# Fitting a nanobody to a Brachyspira PepSY-like protein

A β-sheet that mixes charged and aromatic side chains poses a chemical problem: a binder must cover the oily surfaces while compensating the charges it takes from water. Here that sheet belongs to a putative beta-lactamase-inhibitor-like PepSY-like domain-containing protein from Brachyspira, and the binder is a nanobody.

Target sequence: MTNSLNLFIKITPSQLPENIRRFIASNYSKAKIVYIDKVKDQYEIKLSNGTYINFDKNGAWNYISSDDKLSENILPKTIASKIKNIMKKYNNAYVFEISKRIEFYRIRLTNSLEICIKNNGQLIIA

Starting nanobody: DVQLVESGGGLVQPGGSLRLSCVASGFTFSSADMGWVRQAPGKGLEWVSYILSSGITVYADSVEGRFAISRDNAKNTLYLQMNRLKPEDTAVYYCAKEYVIFGRRGGGFEWIAGQGTQVTVSS

Folding the sequences together gives this model.
């Protein structure tokens, strides 16, 4: 698909789908929206706390990154618990990027480690 | 321009094996997350396997233990080894490259796929 134009349209918070607005209000209530880019019914939101969040056409997040440490609270409980256990082994490293793929989560740490966990909780080690 | 050219499909009996190849060009192959998707007759696209630039591999439950994805970064080539093939594996198989819409790694995922290669599993 080599001839697609990816024109970003800046939108206001009131133009966000309601489920996305609720997600931000529930999980990032103390941060302000810096900008919202829209293309092909997908959204990227930059927050004042240095967080970027992307949402798919259904309003489900599929990517989060931060300039600082990410909270695992947005992940399913089982997956968040497994990440916390793994992190006990790595002093001075923290999660800065989480992407949700079709059947797994990709988690990147500041020490260059990459962790993949299937939606059913199965840990995949490189 | 991104180009993905699949090959290696064919007719095979149940229980047989095939090895698919995908030659890639137009991007830095070693840095790309790649995968295989398939489309059975009259059905939608089904994700088969993923291989990250780091070498981590992930499989759909329906193929885990039977299929093995691999890459050769020196040859810009992605592979799918398919063993113990079943009639339900009959599909067009597409090599796919993930790309990001918003210009950030990992954000706004879309797929670029090749033309596909037919795999038919029939007695």
């Amino acid at each position: 698909m080599t001839n697609s134009l990816n024109l970003f349209i800046k939108i206001t918070p009131s133009q966000l789908p309601e489920n996305i607005r609720r997600f931000i209000a529930s999980n990032y209530s103390k941060a302000k929206i810096v900008y919202i880019d829209k293309v092909k019914d997908q959204y990227e939101i930059k927050l004042s706390n240095g967080t970027y969040i992307n949402f798919d056409k259904n309003g489900a997040w599929n990517y989060i990154s931060s300039d600082d440490k990410l909270s695992e609270n947005i992940l399913p409980k089982t997956i968040a618990s497994k990440i916390k256990n793994i992190m006990k082994k790595y002093n001075n490293a923290y999660v800065f990027e989480i992407s949700k793929r079709i059947e797994f989560y990709r988690i990147r740490l500041t020490n260059s480690l990459e962790i993949c966990i299937k939606n059913n909780g199965q840990l995949i080690i490189a | 321009d991104v180009q993905l050219v699949e090959s290696g499909g064919g007719l095979v009996q149940p229980g047989g094996s095939l090895r698919l190849s995908c030659v890639a060009s137009g991007f830095t192959f070693s840095s790309a997350d790649m995968g295989w998707v398939r489309q059975a007759p009259g059905k939608g696209l089904e994700w088969v396997s993923y291989i990250l630039s780091s070498g981590i591999t992930v499989y759909a439950d329906s193929v885990e233990g039977r299929f093995a994805i691999s890459r050769d970064n020196a040859k810009n080539t992605l592979y799918l080894q398919m063993n113990r093939l079943k009639p339900e594996d009959t599909a067009v198989y597409y090599c796919a490259k993930e790309y990001v819409i918003f210009g950030r790694r990992g954000g706004g995922f879309e797929w670029i796929a090749g033309q596909g290669t037919q795999v038919t599993v029939s007695s």

All structures and binding effects here are computed, not measured. Numbering is sequential along each chain, with no antibody scheme. Each step changes the reference, the best design so far, and residues are the binder's unless assigned to the target.

## CDR3, CDR2 and the neighbouring framework

Ile101 in CDR3 rests on target Val39, and framework Phe109 on target Asn62, Tyr63, Ser99 and Arg101. Would I101V+F109Y disrupt binding? No, predicted binding improves, and both changes carry forward. Valine keeps its contact, while tyrosine lies against target Ser99 and Arg101 and hydrogen-bonds to the serine. That bond may explain the gain, though neither change is tested alone.

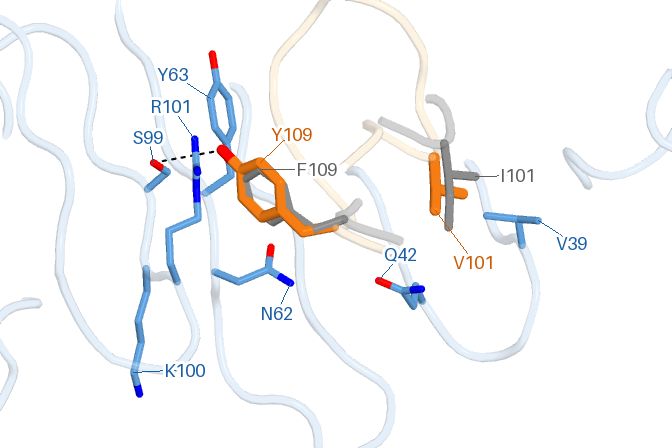
I101V+F109Y near target Val39, Ser99 and Arg101, with old side chains gray, new ones orange and target residues blue. Each close-up shows one of several predicted models, with close polar atoms joined by dashes; only those that persist from model to model count as bonds in the text.

In CDR2, Tyr50 meets target Phe104, and Ile56 meets target Glu114, Cys116 and Ala126. Framework Gly108 grazes target Gln42, Asn54 and Asn62. Does Y50V+I56N+G108Y make the binder stickier? No, it is predicted to be far less sticky. No reliable pose emerges, so contacts cannot explain why.

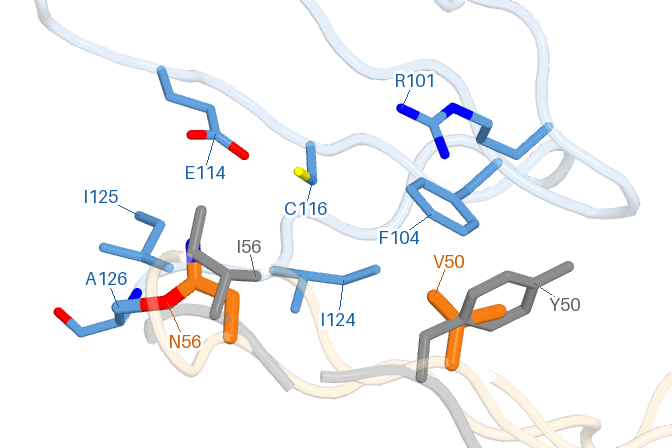
Y50V+I56N near target Phe104, Glu114 and Cys116.

Gly103 in CDR3 has no lasting partner. Does changing it alongside Ile56 and Gly108, in I56A+G103P+G108P, hold the target more firmly? No, the modelled hold is much weaker. The prolines reach target Phe8, Asn54 and Asn62, but alanine retains only target Ala126, and nearby bonds to target Glu114 and Lys118 disappear. The smaller side chain may loosen CDR2, or a proline may distort CDR3.

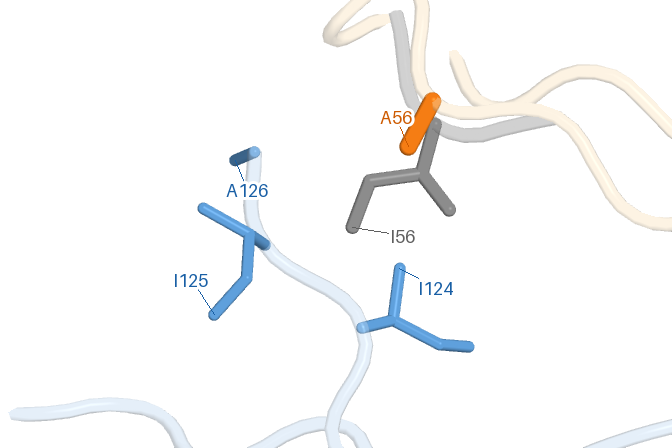
I56A near target Ile124 and Ala126, with the old binder overlaid on the new pose.

Val58 in CDR2 touches target Phe104, Lys118 and Ile124, and Val101 touches target Val39. Framework Arg105 lies on target Tyr52, its backbone bonding to target Tyr63. Is it true that V58I+V101I+R105H impairs recognition? No, predicted recognition stays about steady, and the reference stands. Ile58 loses target Ile124, Ile101 keeps its partner, and His105 keeps target Tyr52 while hydrogen-bonding to target Glu44. Gains and losses may cancel.

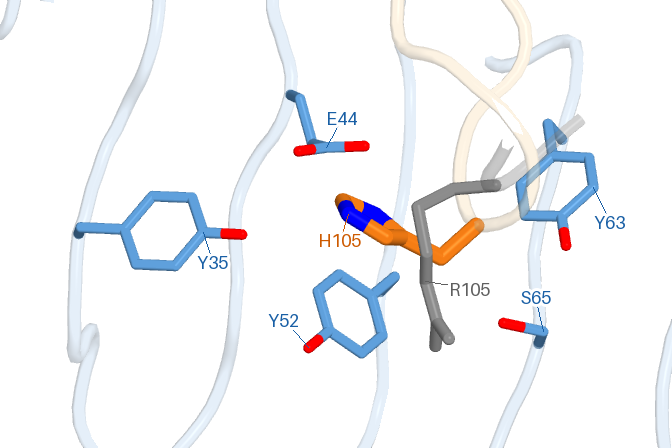
R105H near target Glu44, Tyr52 and Tyr63.

Would you expect R105Y alone, replacing that arginine beside target Tyr52 and Tyr63, to help engagement? No, it is expected to hinder it. Tyrosine only brushes target Tyr63 and Glu97, suggesting that this large ring fits less well than arginine or the smaller histidine.

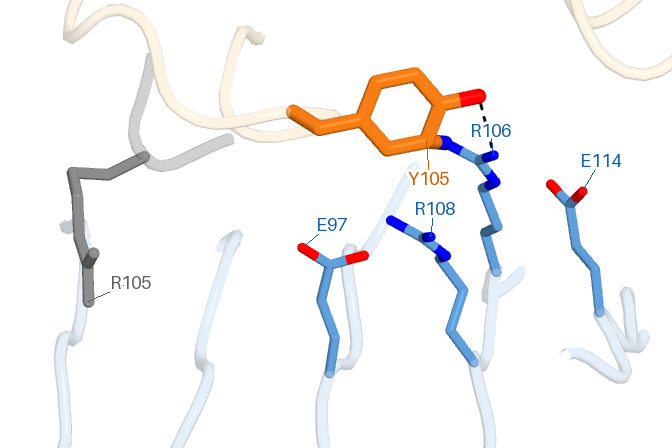
R105Y near target Glu97 and Arg106, with the old binder overlaid on the new pose.

Glu98 in CDR3 lies against target Arg101 and forms a salt bridge with it. Would E98T disrupt binding? Yes, predicted binding suffers severely. The pose is uncertain, but short, neutral threonine presumably cannot replace the charge pair.

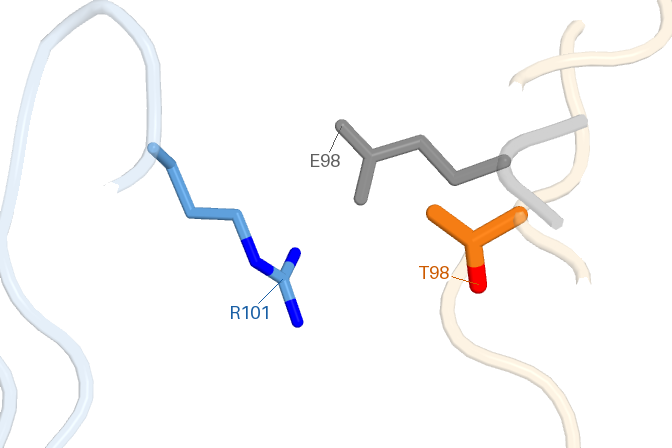
E98T beside target Arg101.

Gly108 makes only glancing contact with target Gln42, Asn54 and Asn62. Does G108P alone make the binder stickier? Yes, it is computed to be stickier and becomes the reference. Proline settles against target Asn54, Asn62 and Tyr63, although Glu110 loses its hydrogen bond to target Gln42. The compact ring probably fills spare room and steadies the backbone.

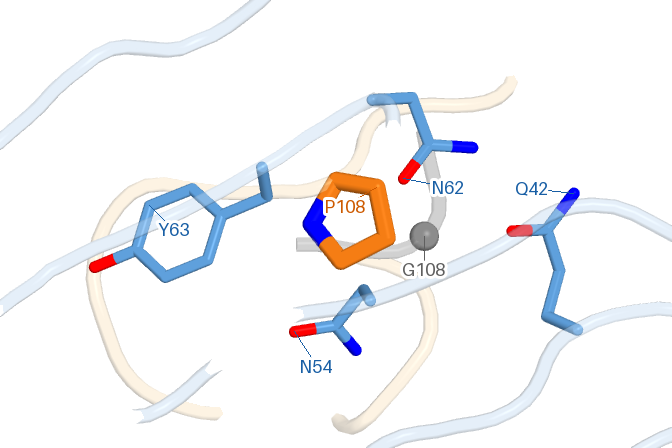
G108P near target Asn54, Asn62 and Tyr63.

## Around the target's Arg101 and Phe104

Tyr50 sits on target Phe104, Ser54 in CDR2 hydrogen-bonds to target Glu114, and framework Trp111 skims target Ile102. Does Y50I+S54N+W111F leave the target more firmly bound? No, less firmly, by prediction. Ile50 and Asn54 preserve their contacts, while Phe111 has no stable partner. So small a contact loss hardly explains the decline.

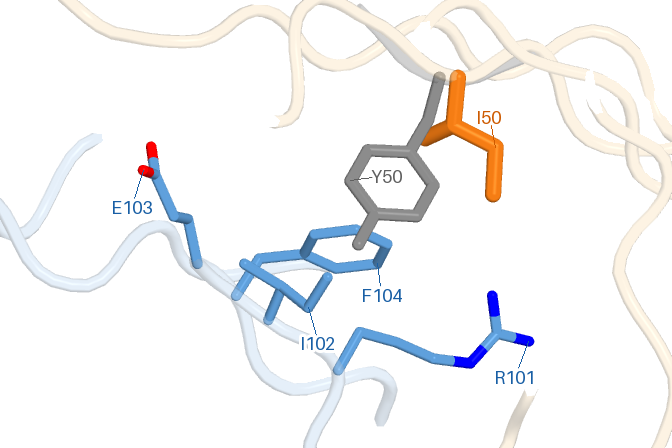
Y50I near target Ile102 and Phe104.

Arg105 now pairs with target Glu44 and lies along target Tyr52 and Tyr63, while Tyr109 rests on target Arg101. Is it true that R105K+Y109F impairs recognition? True, modelled recognition declines. Phenylalanine keeps its contact, but lysine merely grazes target Tyr63 and Glu97. Charge alone may not replace arginine's broad, flat tip, though the lost hydroxyl could also matter.

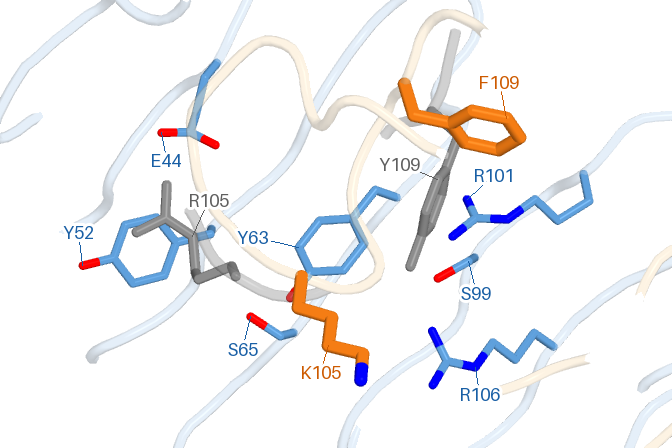
R105K+Y109F near target Glu44, Tyr63 and Arg101.

Would you expect Y50I+S54N, facing target Phe104 and Glu114 with Trp111 left intact, to help engagement? No, predicted engagement seems unaffected, and the reference stays. Both contacts survive, and Trp47 gains target Phe104. The comparison suggests that W111F is costly when added to this particular pair.

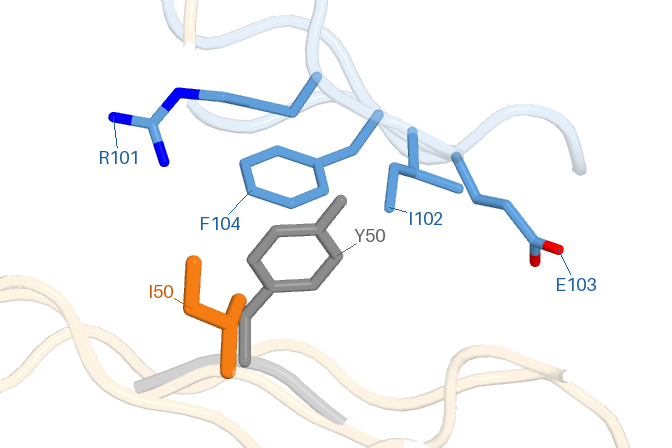
Y50I near target Glu103 and Phe104.

## The CDR3 side and CDR1

Phe102 in CDR3 nestles among target Phe8, Asp37, Lys38, Val39, Gln42, Tyr43 and Glu44, while framework Gly107 skims target Tyr63 and Ser99. Would F102L+G107A disrupt binding? Yes, computed binding falls sharply. Alanine touches target Tyr63 and bonds through its backbone to target Asn54, but leucine only brushes target Phe8. Losing the broad aromatic contact is the likelier cause.

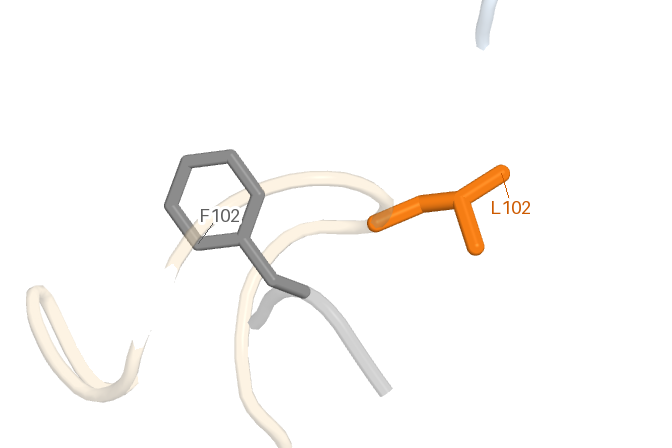
F102L, with the old binder overlaid on the new pose and no target residue close enough to draw.

Pro108 fits against target Asn54, Asn62 and Tyr63. Does P108Y make the binder stickier? No, it is predicted to be much less sticky. Tyrosine meets target Gln42 instead, and Phe102 loses target Asp37 and Tyr43. A space that suits proline seems too tight for tyrosine.

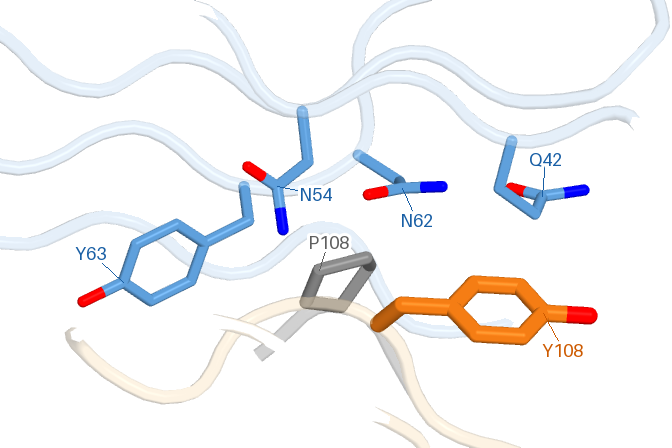
P108Y near target Gln42, Asn54 and Tyr63.

Asp33 in CDR1 forms a salt bridge with target Arg101, Val100 in CDR3 grazes target Asn6, and framework Ile112 has no regular partner. Does D33N+V100L+I112L give a firmer hold? No, the modelled hold weakens. Asn33 scarcely reaches target Arg101 and Arg106, Leu100 lacks stable contact, and Leu112 brushes target Thr2 and Ser4. Neutralizing the aspartate plausibly accounts for the loss.

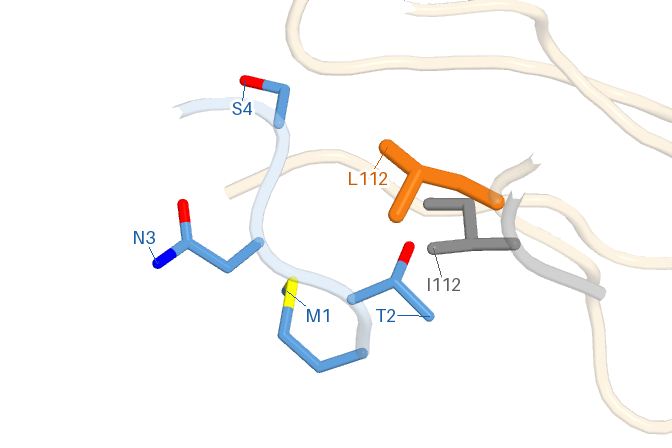
I112L near target Thr2 and Ser4.

Ser31 in CDR1 makes no lasting contact, and framework Glu110 skims target Gln42. Is it true that S31T+E110D impairs recognition? True, predicted recognition worsens. Neither new residue holds the target, and Arg105 loses its salt bridge to target Glu44, so the effect may be indirect.

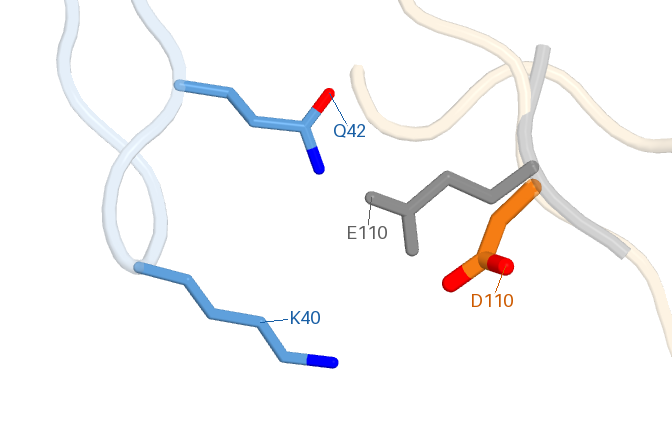
E110D near target Lys40 and Gln42.

Tyr99 in CDR3 lacks a stable partner, Arg105 engages target Glu44, Tyr52 and Tyr63, and Tyr109 covers target Arg101. Would you expect Y99S+R105F+Y109Q to help engagement? No, it is expected to hinder it greatly. Phe105 touches target Tyr35, Glu44 and Tyr52 but cannot form a salt bridge. Ser99 and Gln109 find no partners, and Phe102 loses some packing, so several losses probably combine.

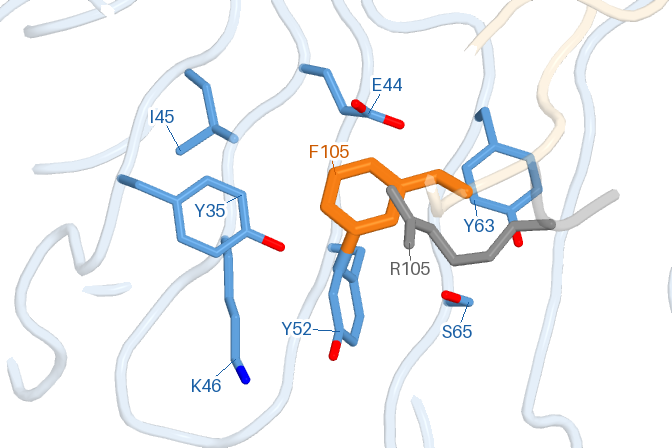
R105F near target Tyr35, Glu44 and Tyr52.

## CDR2 and its surroundings

Ser31 has no regular partner, Tyr50 meets target Phe104, and Trp111 grazes target Ile102. Would S31T+Y50I+W111F disrupt binding? No, predicted binding improves, giving a new reference. These positions keep their contact pattern, while Trp47 gains target Phe104. That contact also appears in the earlier Y50I steps, which bring no gain, so the contacts leave this result unexplained.

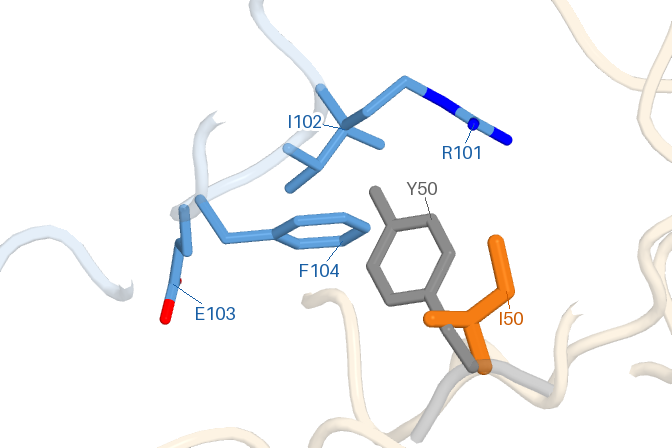
Y50I near target Ile102 and Phe104.

Ile50 rests on target Phe104, and Gly103 brushes target Asn3. Does I50Y+G103P make the binder stickier? No, it is computed to be far less sticky. Tyrosine keeps target Phe104, but Trp47 loses it. Proline finds no partner, and Arg105 loses its bonds to target Tyr35 and Glu44. Both steps containing G103P fare badly, suggesting a need for glycine's flexibility, though neither isolates it.

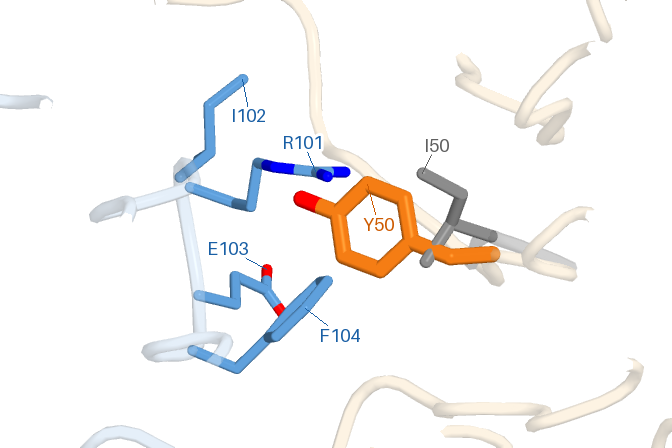
I50Y near target Glu103 and Phe104.

Tyr59 in CDR2 hydrogen-bonds through its backbone to target Lys118. Does Y59D hold the target more firmly? No, the predicted hold is weaker. The backbone bond persists and Glu64 gains a hydrogen bond to target Gln122, so the contacts offer no explanation.

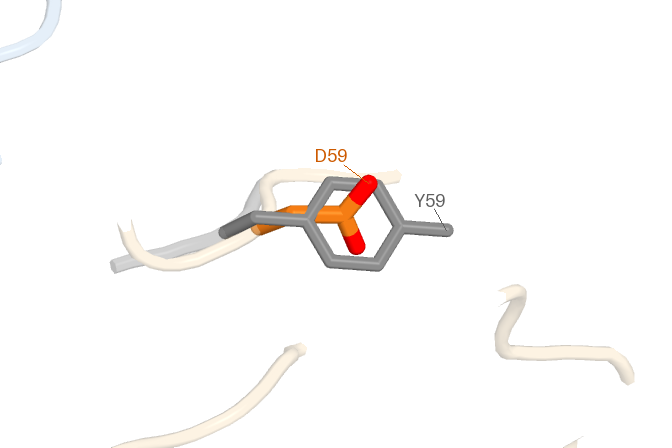
Y59D, with no target residue close enough to draw.

## The whole interface

The best design carries S31T+Y50I+I101V+G108P+F109Y+W111F and is predicted to bind far better than the start, with a confidently modelled interface.

Final nanobody: DVQLVESGGGLVQPGGSLRLSCVASGFTFSTADMGWVRQAPGKGLEWVSIILSSGITVYADSVEGRFAISRDNAKNTLYLQMNRLKPEDTAVYYCAKEYVVFGRRGGPYEFIAGQGTQVTVSS

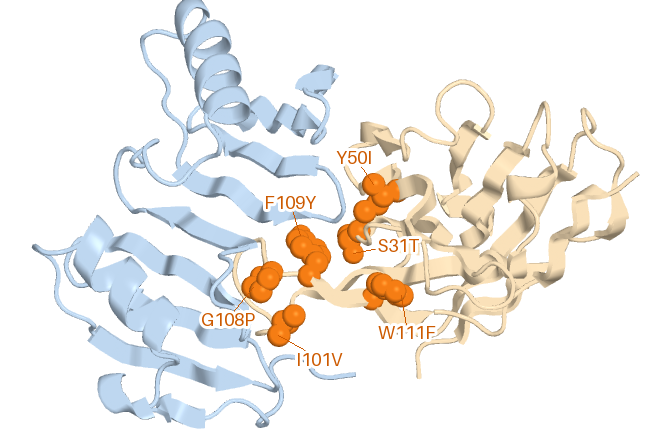
The final complex, with the target pale blue, the binder pale orange and side chains that differ from the start as orange spheres.

The predictions favor acidic residues at binder positions 33 and 98, facing target Arg101, and an aromatic Phe102 against the target's strands around Val39 and Tyr43. They favor arginine at 105 beside target Glu44 and Tyr52, with histidine tolerated in one combination, compact proline at 108, and an aromatic ring, apparently best tyrosine, at 109.

Around target Phe104, Cys116 and Ile124, the favored surface is hydrophobic, formed by Trp47, Ile50, Ile56 and Val58. Asp61 and Glu64 pair with target Lys118, and Arg104 with target Asp37 and Glu44, although no step varies them.

The predictions argue directly against threonine at 98, tyrosine at 105 or 108, and aspartate at 59. With less certainty, because the changes come in groups, they also discourage neutralizing Asp33, shrinking Ile56 or Phe102, and placing proline at 103.